Interviewer: The target is the DAGKc domain of human mitochondrial acylglycerol kinase: AQVKKATVFLNPAACKGKARTLFEKNAAPILHLSGMDVTIVKTDYEGQAKKLLELMENTDVIIVAGGDGTLQEVVTGVLRRTDEATFSKIPIGFIPLGETSSLSHTLFAESGNKVQHITDATLAIVKGETVPLDVLQIKGEK

The starting binder is: MLRLRRIASDIDLEEARRYFEDADRQLGHRMARGDDFQLPAFVTYRGGEPRRYLFIAESEEDLDRLVRVFEARAREIAAR

This is the structural model for those sequences.
Amino acid sequence: AQVKKATVFLNPAACKGKARTLFEKNAAPILHLSGMDVTIVKTDYEGQAKKLLELMENTDVIIVAGGDGTLQEVVTGVLRRTDEATFSKIPIGFIPLGETSSLSHTLFAESGNKVQHITDATLAIVKGETVPLDVLQIKGEK
Amino acid sequence: MLRLRRIASDIDLEEARRYFEDADRQLGHRMARGDDFQLPAFVTYRGGEPRRYLFIAESEEDLDRLVRVFEARAREIAAR
Repeated sequence: AQVKKATVFLNPAACKGKARTLFEKNAAPILHLSGMDVTIVKTDYEGQAKKLLELMENTDVIIVAGGDGTLQEVVTGVLRRTDEATFSKIPIGFIPLGETSSLSHTLFAESGNKVQHITDATLAIVKGETVPLDVLQIKGEK
Repeated sequence: MLRLRRIASDIDLEEARRYFEDADRQLGHRMARGDDFQLPAFVTYRGGEPRRYLFIAESEEDLDRLVRVFEARAREIAAR
């Protein structure tokens, strides 16, 4: 069977600096046991994920490990690519490592704690479950 | 996982505001507490089904203006 390649964009500053530990303890083992070939890219500054997504090579799954800001950067970068028509079809996993997220309230049980949400998000990635995310581009002002 | 669905490009801020209509009270309550203003992502409910939205912009300034639209809407909801 073909091994799926997953590229993780991890914002280690998320959740007051706890994001790397939360990911390594709660998400990475599940991804490993699934057999995915995981590459972890840790971001250093705001805006970096956007540029990396504009330039990165192909992957089977993009995983955002952080908050809604990291997700926005990743989606923006994907949609700015010259090959966007095909690259945007790559599913984007969202592992909620931020403090709050409007999206996570609709993706995971509201009664669960953060570890449970991380685990559930990771399992959904492994299972390939998707929901649509409607993207709206704001008109630039001149 | 999220499957991107681009449903509009080059929308102005008034069009953006209309996407908030179905979640006005819930979004405004969170905005009044400051819980959801870090990224212009939000959810509305249509017939009990969640619709998930993400706004993107060419510049940070354009995104900041969208955040102000969210804040203004939250103040309207909180007022009545």

All structures and outcomes here are predictions from a model, untested by experiment.

What does L2→I/S9→H/R52→N/L54→D do to the binder?

Designer: Computed binding falls sharply, and no reliable pose remains. Originally, binder L2 and L54 both touch target L133, while binder R52 hydrogen-bonds to target T106. Putting aspartate against that greasy surface is plausibly costly, but the four changes can't be separated.

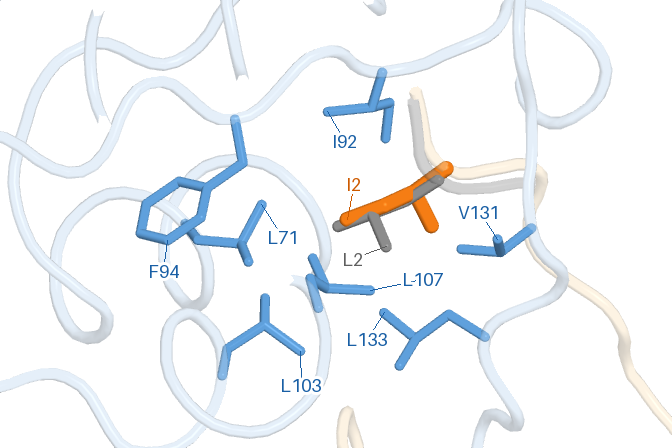
Binder change L2→I, old side chain gray and new orange, with target residues including L71, I92 and L133 in blue. These views use one predicted model apiece and draw its polar contacts as dashes; the description keeps to bonds found in a majority of the models.

Interviewer: And M1→T/I11→Q?

Designer: It scores far below the start, also without a dependable pose. Binder M1 nestles among target P91, I92 and I125, and binder I11 lies against target L136 and I138. Polar replacements probably suit these hydrophobic patches poorly.

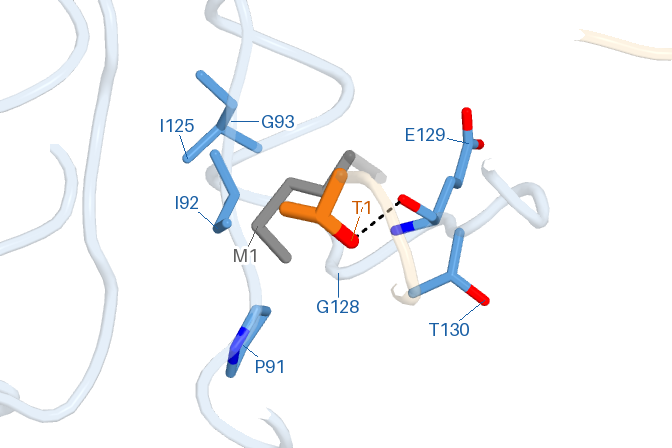
Binder M1→T beside target P91, I92 and I125.

Interviewer: What about I11→F/Y53→G?

Designer: The modelled interaction gets weaker, and the pose is uncertain. Glycine removes a ring that rests on target D134 and L136 and may loosen the binder's strand. Phenylalanine might also fit poorly in the loop.

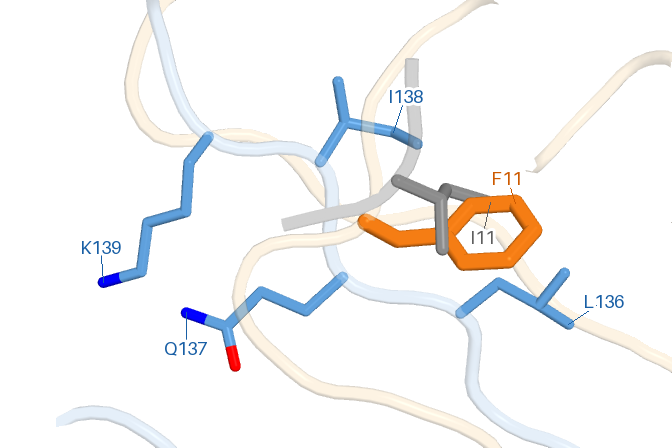
Binder I11→F near target L136 and I138.

Interviewer: How does Y53→F fare?

Designer: About level with the start, so it isn't kept. Either ring touches target D134 and L136, suggesting the hydroxyl adds little.

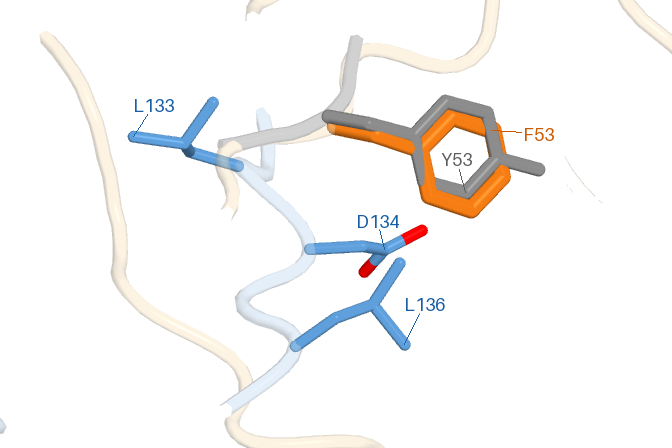
Binder Y53→F with target L133, D134 and L136.

Interviewer: And R5→Y?

Designer: Computed binding is essentially unchanged, and the start remains the working design. In the binder's first strand, tyrosine still meets target P132 but loses the salt bridge to D134 and a backbone bond to V135. That salt bridge seems dispensable.

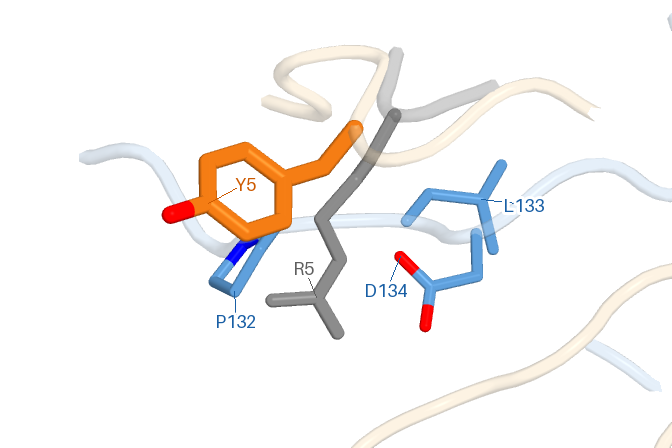
Binder R5→Y beside target P132, L133 and D134.

Interviewer: What happens with E58→D?

Designer: Computed binding goes up slightly, making this the working design. The shorter loop residue keeps its backbone hydrogen bond to target R80 and adds a hydrogen bond to Q137, which may explain the small gain.

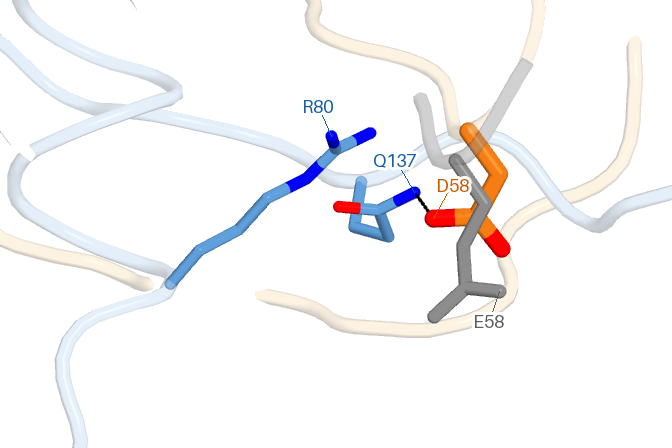
Binder E58→D with target R80 and Q137.

Interviewer: On that background, A16→H/F42→Q?

Designer: The modelled interaction gets stronger, and both changes carry forward. In the binder's third strand, F42 only grazes target S102 and L103, whereas glutamine's amide hydrogen-bonds to the backbone of target T106. Binder position 16, in a helix, makes little contact either way. The pose also shifts, so this mutant alone can't assign credit.

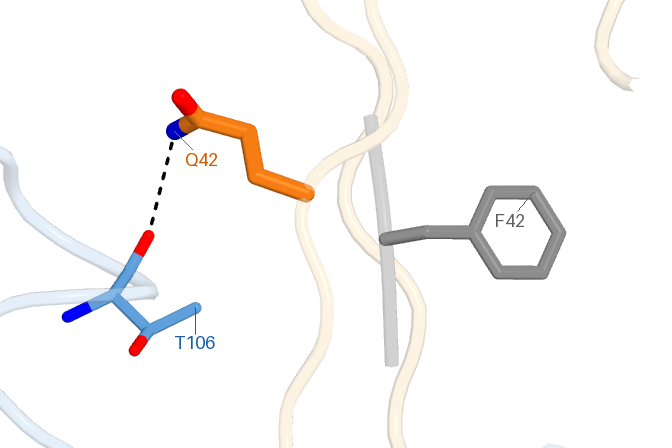
Binder F42→Q near target T106, with the old binder laid onto the new pose.

Interviewer: What about S9→D/P40→W/Y53→F/A74→E?

Designer: This mutant scores far above the working design and replaces it. Binder P40 touches target L103, T106 and L107; tryptophan gives up T106 but reaches L71, V75 and L133 too. Binder F53 adds contact with target L136, while binder D9 hardly engages and E74 has no lasting contact. A large ring covering a hydrophobic patch is a plausible explanation, though no mutant isolates it.

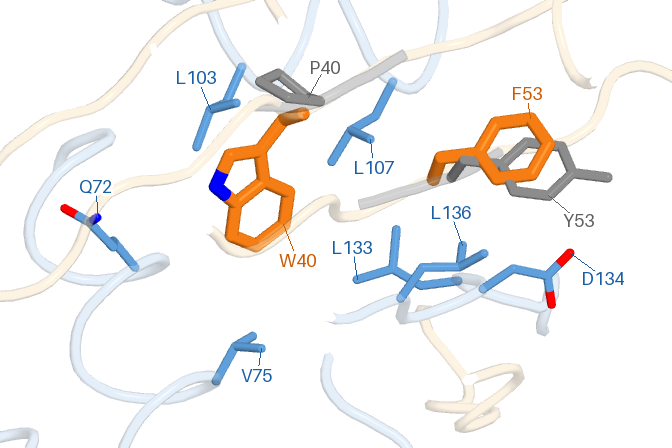
Binder P40→W/Y53→F with target V75, L103, L107, L133 and L136.

Interviewer: And D9→H/L27→F/L54→I/D58→E?

Designer: Computed binding goes down slightly. Binder F27 adds target H105, binder E58 trades target Q137 for K139 and G140, and binder H9 stays peripheral. Isoleucine at 54 keeps its backbone bonds but loses target V135. These mixed contacts give no clear cause.

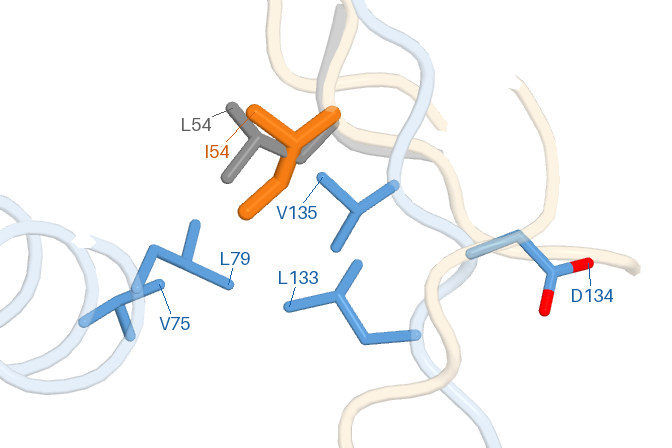
Binder L54→I near target L133, D134 and V135.

Interviewer: What does Q42→A do alone?

Designer: The modelled interaction gets weaker. Glutamine hydrogen-bonds to the backbone of target T106 and L107, which alanine merely brushes. The amide therefore seems to matter, although binder L4 also loses contacts.

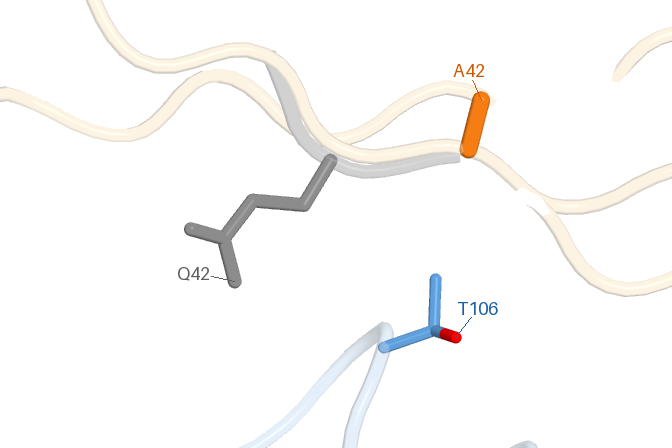
Binder Q42→A near target T106, with the old binder laid onto the new pose.

Interviewer: And H16→A/Q42→A?

Designer: It scores below the working design. The glutamine's bonds vanish again, while either residue at binder position 16 only skims target I138. Losing the amide could account for the drop.

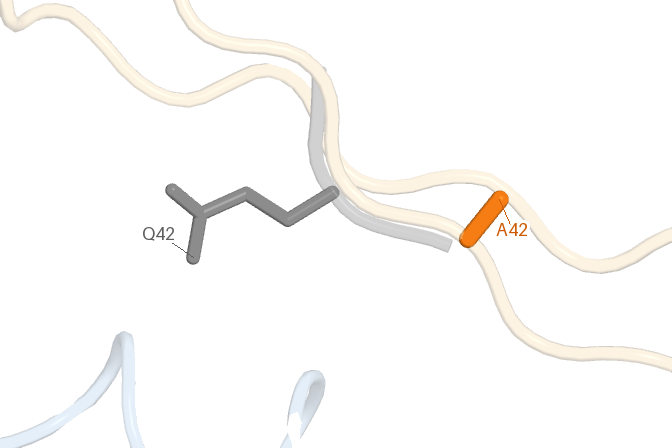
Binder Q42→A, the old binder laid onto the new pose, with no target residue close enough to draw.

Interviewer: How about Q42→A/A72→E?

Designer: Computed binding drops steeply, leaving no trustworthy pose. The loss exceeds that from Q42→A alone, implicating the glutamate. Yet A72, in the binder's second helix, has no stable target contact, so the contacts don't explain it.

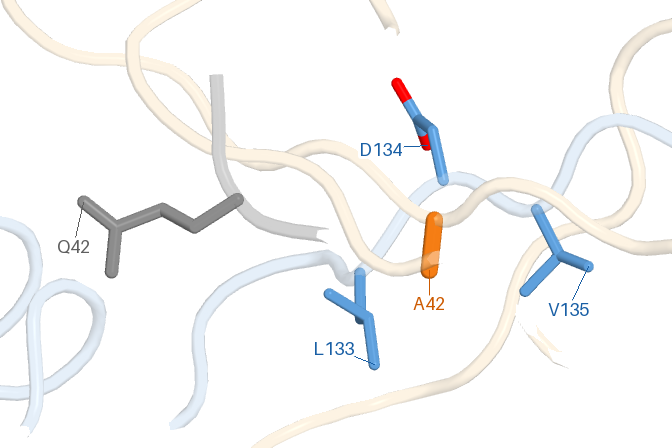
Binder Q42→A with target L133, D134 and V135, the old binder laid onto the new pose.

Interviewer: What comes of I11→N/L13→K/R51→H/I56→W?

Designer: The modelled interaction gets much weaker. Binder position 11 loses its hydrophobic contacts and its backbone bonds to target Q137 and K139, and binder 51 loses a salt bridge to target D134. Binder W56 newly reaches target T76, L79 and R80, while binder 13 stays off the interface. The loop letting go may outweigh any gain.

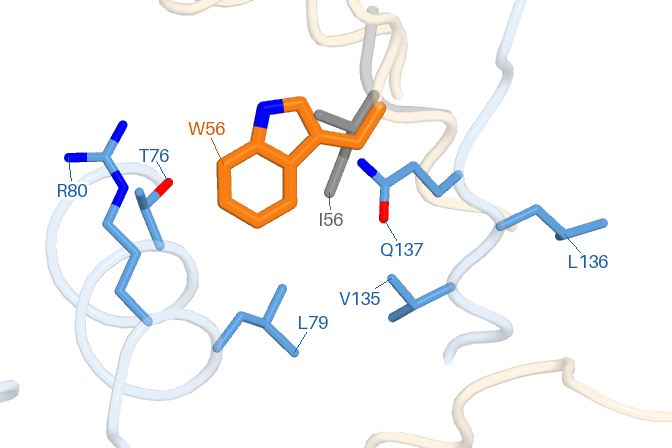
Binder I56→W beside target T76, L79 and R80.

Interviewer: And L2→D/I11→D/H29→I/M31→Y?

Designer: It scores far below the working design. Binder position 2 loses target F108, and binder 11 detaches again. In the binder's second strand, position 29 leaves target S102, L103 and T106, and position 31 leaves target D68, Q72 and L103. Charges facing hydrophobic surfaces probably hurt, but any of the four could contribute.

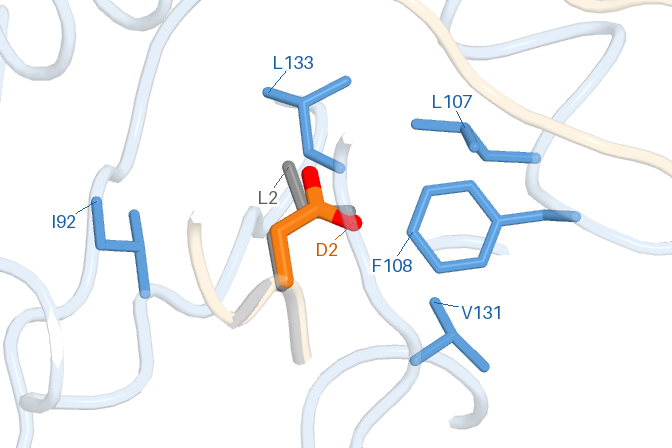
Binder L2→D near target I92, F108 and L133.

Interviewer: Which design comes out best overall?

Designer: The one carrying S9→D/A16→H/P40→W/F42→Q/Y53→F/E58→D/A74→E, with predicted binding far above the start: MLRLRRIADDIDLEEHRRYFEDADRQLGHRMARGDDFQLWAQVTYRGGEPRRFLFIADSEEDLDRLVRVFEAREREIAAR

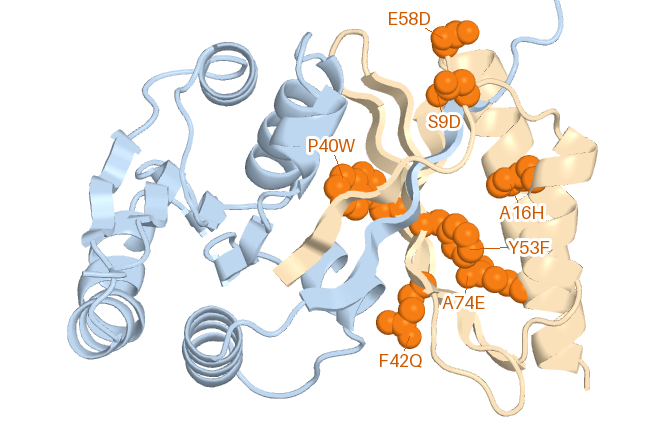
The final complex, target pale blue and binder pale orange, with side chains that differ from the start as orange spheres.

Interviewer: So what does this target want from a binder?

Designer: The predictions favor backbone pairing along target E129 to K139, supplied by the binder's first strand, the following loop and residues 52 to 56. Around it they favor hydrophobic side chains at binder positions 1, 2, 11 and 54, and tryptophan at 40, though that evidence comes from combined changes. Glutamine at binder 42, bonding to the target's backbone, has direct support, and aspartate at 58 helps slightly. Binder 53 accepts tyrosine or phenylalanine, and 5 accepts arginine or tyrosine.

They disfavor alanine at binder 42 and, less certainly, glycine at 53, glutamate at 72, and polar or charged replacements for the hydrophobic anchors.